Q: The target is subunit RPABC3 of metazoan DNA-directed RNA polymerases I, II, and III.

Target sequence: MSGILFEDIFNVKDMDPEGKKFDRVSRLHCESESFKMDLILDINSWIYPMELGDKFRLVLATTLQEDGRPASQEYLVSEIEGSRADSFEYVMFGQVYRIEGDDSEASSRLSAFVSFGGLLMRLQGDANNVHGFEIDQKIYLLMKKLAF

Starting binder: SEEEEEWIEEEVEEFFKRHLGEGDEDNASLIRVKGKPPIIFSIKDQDLEELRERLRSFLRAVLQ

Modelled complex:
């Protein structure tokens, strides 16, 4: 899977659990069953509504090009059409700003922190699933609700 | 706790130092929903007090 750092299916277990709603932003607390991952993710819920109990496919990738070619530096908008994003509903661009955790033990967990222009994400799980993220790395988040 | 709140405030200040003091391109996202025009979502163009509160709330969730 060229350029993909992580992919899984997540279930929305809670929304805005701190009780405070922010304008046009919802905070999703999600769990994956495939890799036992925990996800906290801000989204623009005004343009992409989500509900408690929704399931969605998530991909985190370094490029939108399906062959893994690095993203062009000139025009990010022009790279969306005809790319891996064509198969997804919601796409946003961000940067890894922090990696935390202790991977020196058998049960160690790592957390990757990403900001998408101020929309925040923490992806946490077994170090084997998070080790591909690096500080300052630019990534795309791609998301599609699964209809069941 | 007071230690957790102090850590939160330190992390909030570090976040803004990182994302507002240098190259503005690192402070923005392009958000696209299929079938709609993409939008630019930038830290510097947001209500900074709301962003600060979102970040505090995020960090409290991280500590749980």
């Amino acid at each position: 899977m060229s350029g993909i750092l992580f992919e899984d299916i997540f279930n929305v277990k809670d929304m805005d659990p701190e009780g405070k709603k922010f304008d046009r932003v919802s905070r999703l607390h999600c769990e994956s069953e495939s890799f036992k991952m925990d996800l906290i993710l801000d989204i623009n819920s005004w343009i992409y509504p989500m509900e408690l109990g929704d399931k969605f496919r998530l991909v985190l990738a370094t490029t939108l090009q399906e062959d893994g070619r690095p993203a062009s530096q000139e025009y990010l908008v022009s790279e969306i059409e005809g790319s891996r994003a064509d198969s997804f509903e919601y796409v946003m661009f961000g940067q890894v700003y922090r990696i935390e955790g202790d991977d020196s033990e058998a049960s160690s967990r790592l957390s990757a922190f990403v900001s998408f222009g101020g929309l925040l994400m923490r992806l946490q799980g077994d170090a084997n699933n998070v080790h591909g993220f690096e500080i300052d790395q630019k990534i795309y988040l791609l998301m599609k609700k699964l209809a069941f | 706790s007071e230690e957790e709140e102090e850590w939160i405030e330190e992390e909030v200040e570090e976040f803004f130092k990182r994302h507002l003091g240098e190259g503005d391109e690192d402070n923005a996202s392009l958000i696209r929903v299929k079938g709609k025009p993409p939008i630019i979502f930038s830290i510097k163009d947001q209500d900074l007090e709301e962003l600060r509160e979102r970040l505090r709330s995020f960090l409290r969730a991280v500590l749980q």

A: Every structure and binding outcome here is a computer prediction, with no experimental measurement behind it.

Q: What does the first step, R32H+K36F+F41D+V62E, do to the binder?

A: Binder Arg32 rests against target Ile80 and Ala85 and hydrogen-bonds to nearby backbone. Binder Lys36 bonds to the backbone of target Ile47, Phe41 covers target Gly117 and Leu119, and Val62 meets target Phe113. The variant is a far poorer predicted binder, with no reliable placement on the target. Putting acids at hydrophobic contacts may be costly, as may losing the arginine.

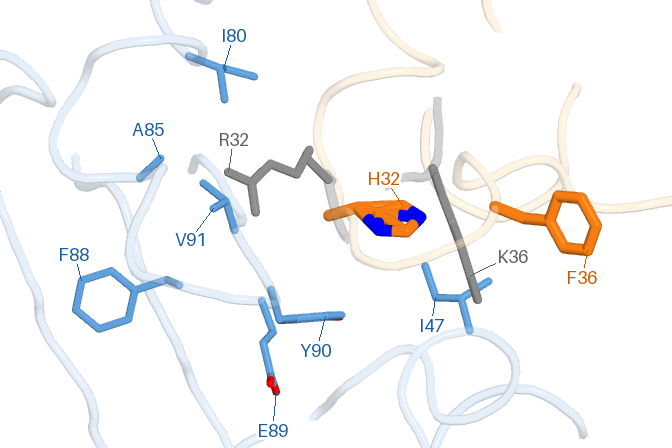
R32H+K36F near target Ile47, Ile80 and Ala85, with old side chains gray, new ones orange and target residues blue. These views use one predicted model apiece and draw its polar contacts as dashes; some don't hold up in repeat predictions, and the text doesn't count them.

Q: What about R18V+L30Y+R32K+E53D?

A: Binder Arg18 touches target Val96 and Tyr97 and forms a salt bridge with Asp136. Binder Leu30 lies against target Leu76, Val77 and Ile80, Arg32 holds the target's backbone, and Glu53 meets target Phe22. Predicted binding is essentially unchanged, so the start remains the incumbent. Binder Val18 has no lasting contact, Tyr30 meets target Ile80 and Phe93, Lys32 keeps only target Ile80 and Val91, and Asp53 grazes target Phe22. New packing elsewhere may offset the lost bonds.

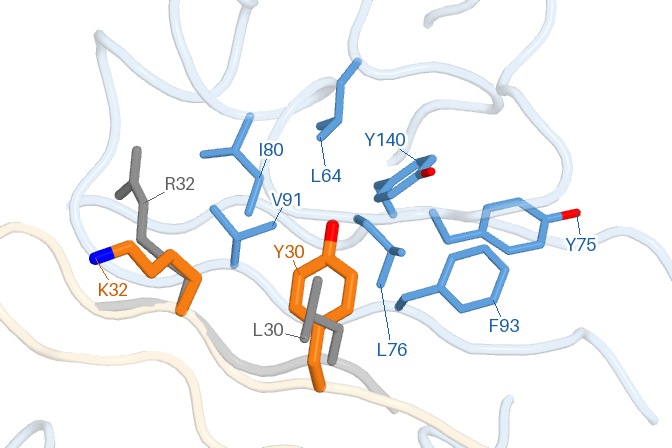
L30Y+R32K beside target Ile80, Val91 and Phe93.

Q: How does E11Q+R32Y+I43V+E50Y fare?

A: Besides Arg32, this replaces binder Glu11, which pairs with target Arg98; Ile43, which lies on target Gly117 and Gly118; and Glu50, which contacts target Phe22 and Asp23. It roughly ties the incumbent in silico and is dropped. Binder Gln11 hydrogen-bonds to target Arg98, Val43 keeps target Gly117, and Tyr50 retains its partners. Binder Tyr32, like the lysine, preserves contact with target Ile80 and backbone pairing with Val91, which may be what matters most there.

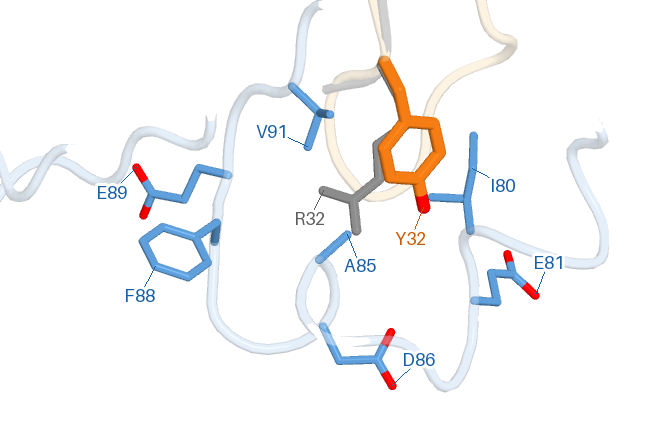
R32Y among target Ile80, Ala85 and Val91.

Q: And E25D+I43V?

A: Binder Glu25 sits in a loop without a persistent target contact, while Ile43 covers target Gly117 and Gly118. The prediction hardly moves, and the incumbent stays. Binder Asp25 is also unengaged, and Val43 still meets target Gly117, suggesting that isoleucine's extra carbon is dispensable.

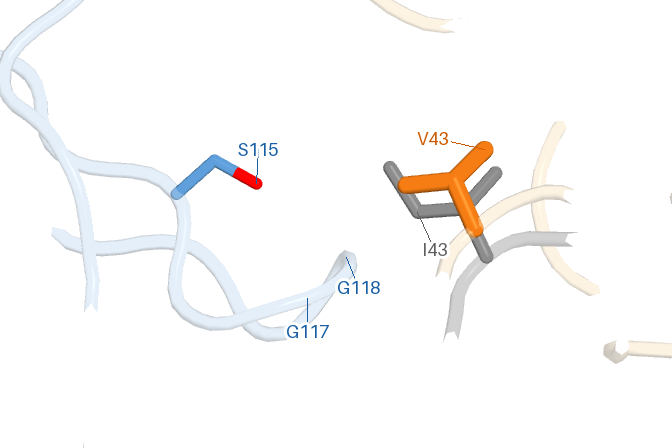
I43V next to target Gly117 and Gly118.

Q: What happens with E25D+F41Y?

A: Binder Glu25 is free of the target, and Phe41, on the second strand, rests on target Gly117 and Leu119. This is a predicted draw, and neither substitution is kept. Binder Asp25 stays free and Tyr41 makes the same contacts as before, so the ring probably does the work while the hydroxyl is tolerated.

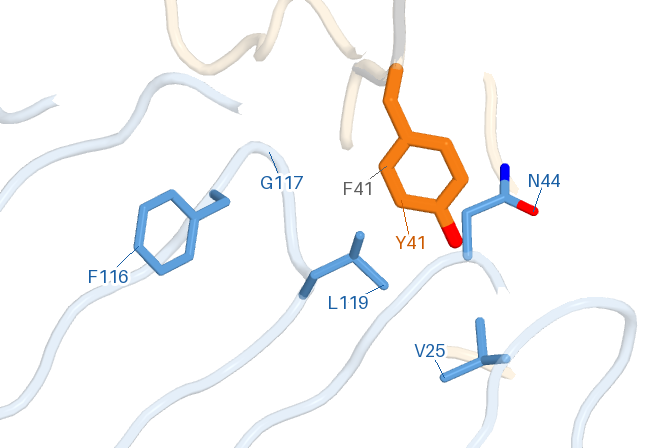
F41Y by target Gly117 and Leu119.

Q: What comes of I31F+L55D?

A: Binder Ile31, on the first strand, sits against target Tyr90 and Met92. Binder Leu55, on the second helix, meets target Leu120. The predicted loss is large, and no dependable complex emerges. Burying aspartate against leucine is generally unfavorable, and phenylalanine may crowd the strand, but their effects cannot be separated.

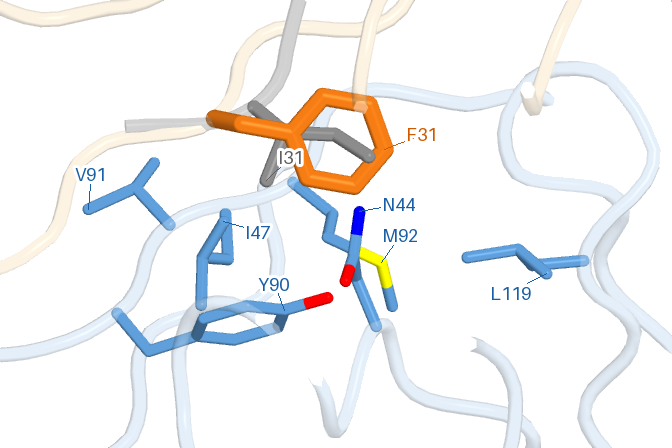
I31F facing target Tyr90 and Met92.

Q: How about F15L+I31V+I39E+I43R?

A: Binder Phe15 spans target Tyr97, Ser115 and Leu120. Among the binder's isoleucines, Ile31 meets target Tyr90 and Met92, Ile39 skims target Asn44 and Ile47, and Ile43 covers the target's glycines. This variant underperforms in silico. Binder Leu15 reaches only target Tyr97 and Arg43 disengages, while Val31 adds target Ile47 and Glu39 stays peripheral. Thinner packing at binder positions 15 and 43 is a plausible cause.

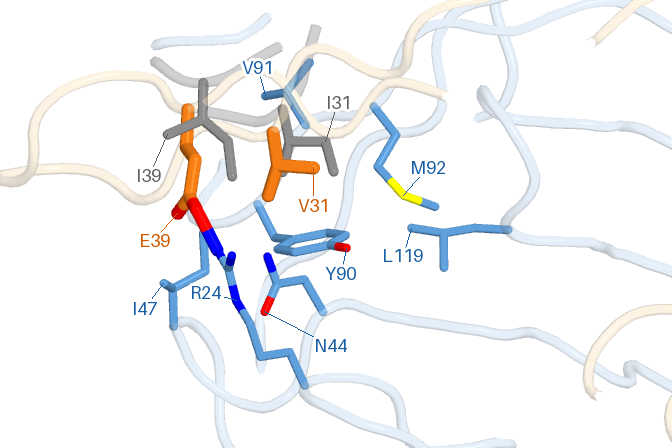
I31V+I39E near target Asn44, Ile47, Tyr90 and Met92.

Q: What does R18G+S29D+R32A+A61R give?

A: Binder Arg18 pairs with target Asp136, Arg32 holds the target's backbone, Ser29 touches target Phe116 and bonds to the backbone of target Phe93, and Ala61 brushes target His29 and Ile40. The result is a much poorer predicted binder, whose contacts are too uncertain to read. Stripping both arginines may remove too much, and glycine tends to loosen a helix, though the new charges could also contribute.

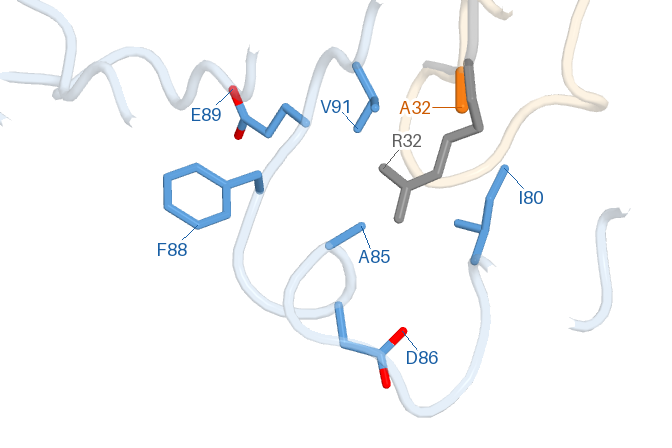
R32A with target Ile80, Ala85, Phe88 and Glu89.

Q: And E11Q+H19R+E50K+F58M?

A: Binder Glu11 pairs with target Arg98, His19 leans on target Tyr97, and Glu50 meets target Phe22 and Asp23. Binder Phe58 nestles among target Arg27, Ile40, Phe113, Leu120, Met121 and Arg122. The step brings a predicted loss. Binder Gln11 keeps its partner without the salt bridge, Arg19 loses contact, Lys50 shifts toward target Lys21, and Met58 gives up target Arg27. Backbone pairing between binder Leu30 and target Phe93 also goes. Flexible methionine may fill the pocket less well than a ring, among other possible causes.

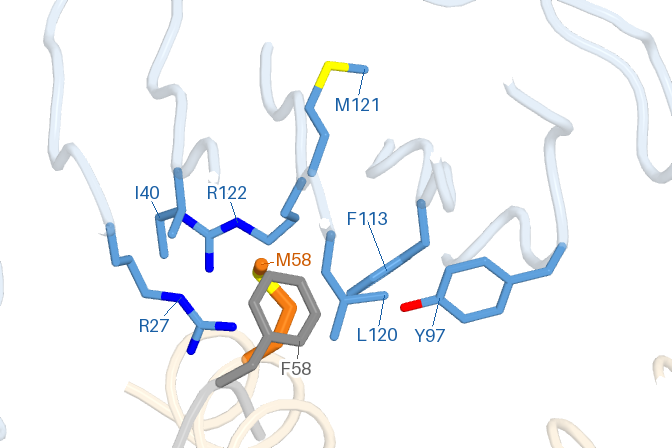
F58M amid target Arg27, Ile40, Phe113 and Leu120.

Q: Where does N27S+K34A+L55G+F58L lead?

A: Binder Asn27 lightly touches target Gly117, Lys34 bonds to the backbone of target Asp86 and Glu89, and Leu55 and Phe58 share target Leu120. The variant underperforms badly in silico, leaving no trustworthy bound structure. Shrinking both helix residues probably hollows out the hydrophobic face, and glycine may destabilize the helix itself.

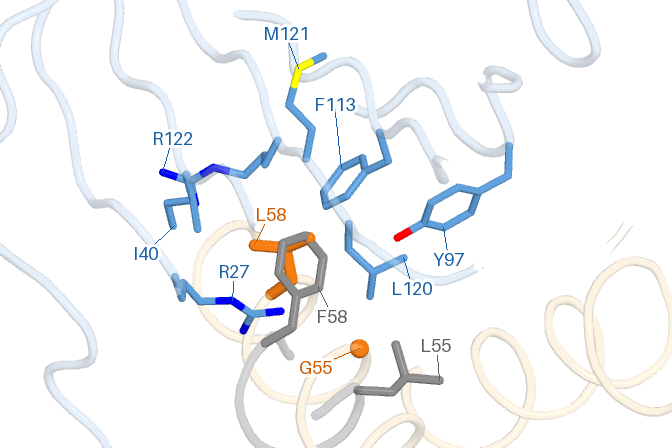
L55G+F58L around target Ile40, Phe113 and Leu120.

Q: What about A28T+F41Y+I43V+L55I?

A: Binder Ala28 grazes target Phe93 and Gly117, while Phe41, Ile43 and Leu55 line the target from Gly117 to Leu120. This is a better predicted binder and becomes the incumbent, carrying all four substitutions forward. Binder Val43 gains a backbone hydrogen bond with target Gly117, and the others keep their partners, although binder Arg54 now lies near the similarly charged target Arg27. F41Y and I43V make little difference in earlier steps, so the gain may come from Thr28, Ile55 or the combination adjusting the fit.

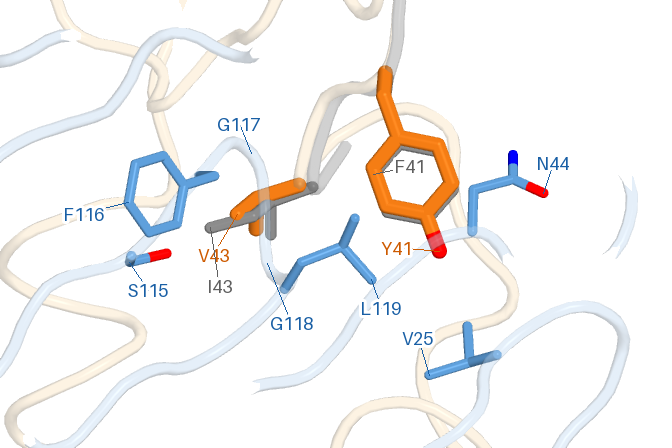
F41Y+I43V along target Gly117, Gly118 and Leu119.

Q: How does F15Y+E53D compare with that incumbent?

A: Binder Phe15 lies on target Tyr97, Ser115 and Leu120, and Glu53 now only brushes target Phe22. The pair yields a predicted gain, and both are kept. Binder Tyr15 preserves the packing and adds a hydrogen bond to target Ser115, which binder His19 now touches too. Binder Asp53 remains marginal. The new hydroxyl is the likelier explanation, though no step isolates it.

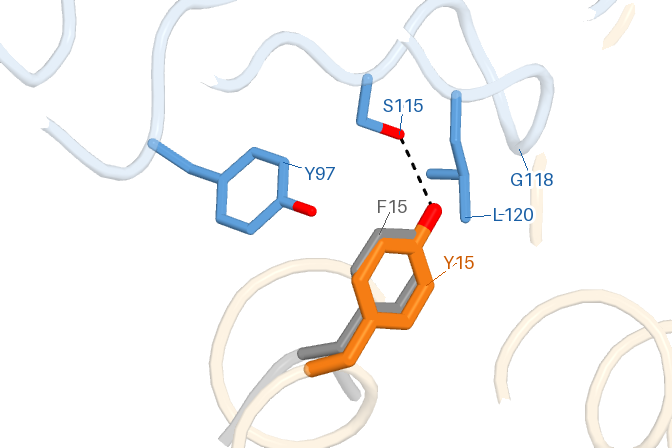
F15Y against target Tyr97, Ser115 and Leu120.

Q: What does E25D+N27G do?

A: Binder Glu25 is still unengaged, but in this incumbent Asn27 hydrogen-bonds to target Ser115 and to the backbone there and at Gly117. The variant is a poorer predicted binder. Binder Gly27 merely skims target Gly117, while Asp25 gains a salt bridge with target Lys138. Since E25D appears harmless earlier, losing the asparagine's bonds and loosening the loop probably explain the decline.

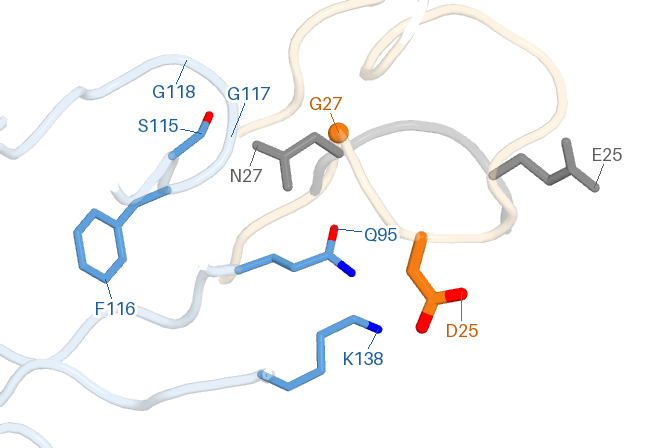
E25D+N27G near target Ser115, Gly117 and Lys138.

Q: And Y41H+Q46Y+L51A+A61E?

A: Binder Tyr41 covers target Gly117 and Leu119, Gln46 bonds to that glycine's backbone, Leu51 meets target Gly118, and Ala61 grazes target Glu18, His29 and Ile40. A large predicted loss follows. Binder His41 keeps only target Leu119, Tyr46 just reaches target Val25, and Ala51 disengages. Binder Glu61 bonds to target His29 but sits near the negative Glu18, and binder Asn27 loses target Ser115. Charge repulsion and a looser hold on the target's glycine loop may both matter.

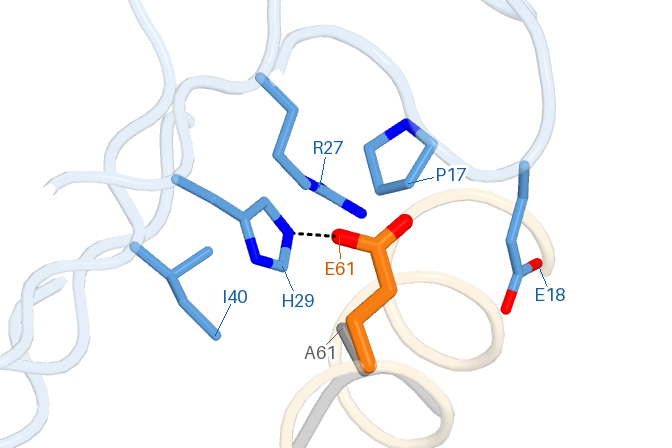
A61E beside target Pro17, Glu18 and His29.

Q: What happens with E11K+R18P+S42Y+D53K?

A: Binder Glu11 and Arg18 form salt bridges with target Arg98 and Asp136, respectively, while binder Ser42 and Asp53 skim target Gly117 and Phe22. In silico this underperforms severely, with no convincing docked arrangement. Lysine at binder position 11 would face a positive charge, and proline would likely disrupt the first helix as well as remove a salt bridge.

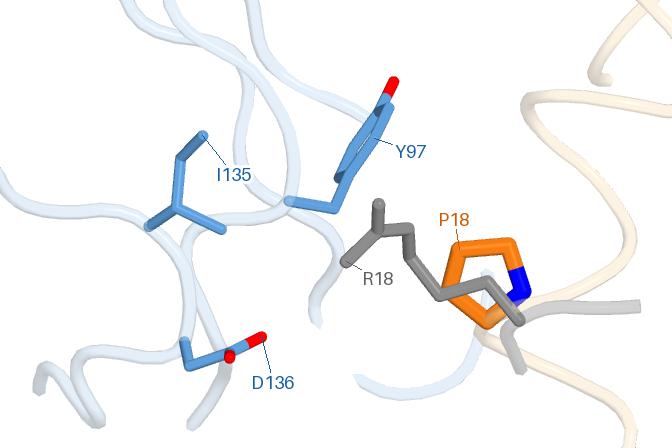
R18P opposite target Tyr97, Ile135 and Asp136.

Q: How does W7F+R18A+L30F+D53E fare?

A: Binder Trp7 brushes target Arg98, Arg18 engages target Tyr97 and Asp136, Leu30 meets target Tyr75, Val77 and Ile80, and Asp53 grazes target Phe22. It is a poorer predicted binder. Binder Phe7 stays peripheral, Glu53 settles on target Phe22, and Phe30 trades target Val77 for Val91, Phe93 and Tyr140. However, binder Ala18 disengages and Asn27 again loses target Ser115, which may outweigh the added packing.

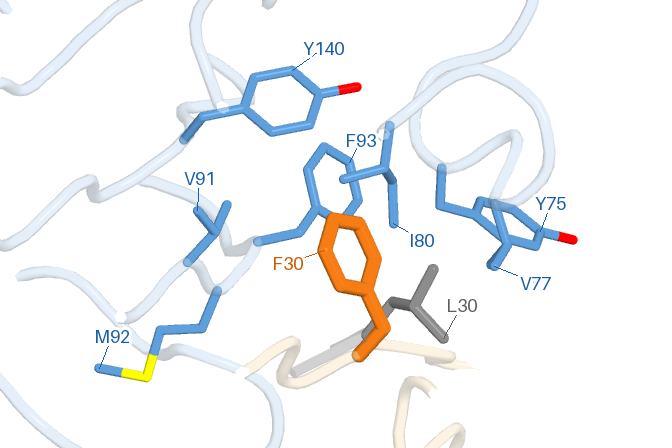
L30F among target Tyr75, Ile80, Phe93 and Tyr140.

Q: Which design comes out best overall?

A: The incumbent with F15Y+A28T+F41Y+I43V+E53D+L55I is a far better predicted binder than the start, and its interface is modelled with confidence.

Its sequence: SEEEEEWIEEEVEEYFKRHLGEGDEDNTSLIRVKGKPPIIYSVKDQDLEELRDRIRSFLRAVLQ

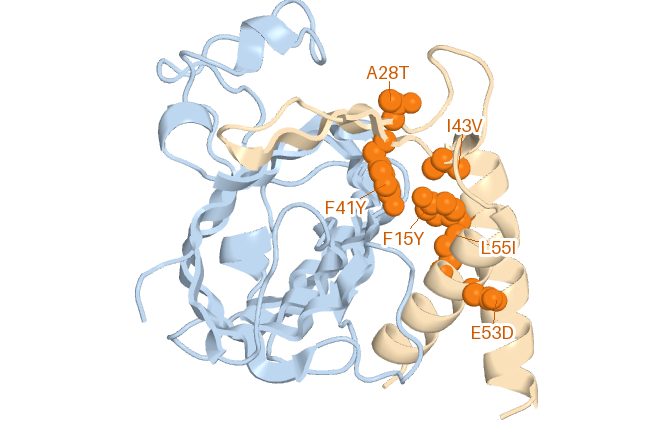
The whole final complex, with the target pale blue, the binder pale orange and side chains that differ from the start as orange spheres.

Q: What does this target want from a binder?

A: The predictions favor a close fit around target Ser115 through Leu120. On the binder, that means Tyr15 and Asn27 for hydrogen bonds, phenylalanine or tyrosine at 41, a compact hydrophobic residue at 43, and Gln46 and Leu51 against the target's glycines. Beside them, an aliphatic residue at 55, Phe58 and Val62 cover the patch around target Leu120 and Phe113.

They also favor a binder strand, from Ser29 to Lys34, bonded to the backbone of target Glu89 through Phe93, with hydrophobic side chains at binder positions 30, 31 and 33. Binder position 32 accepts arginine, lysine or tyrosine in the combinations seen. Binder Glu11 and Arg18 complement target Arg98 and Asp136, though each is replaced in a step that ties.

The predictions disfavor designs with charges at hydrophobic contacts, smaller residues on the second helix's binding face, glycine or proline within helices, or a broken link between binder Asn27 and target Ser115. These lessons come from grouped substitutions, so each is an inference.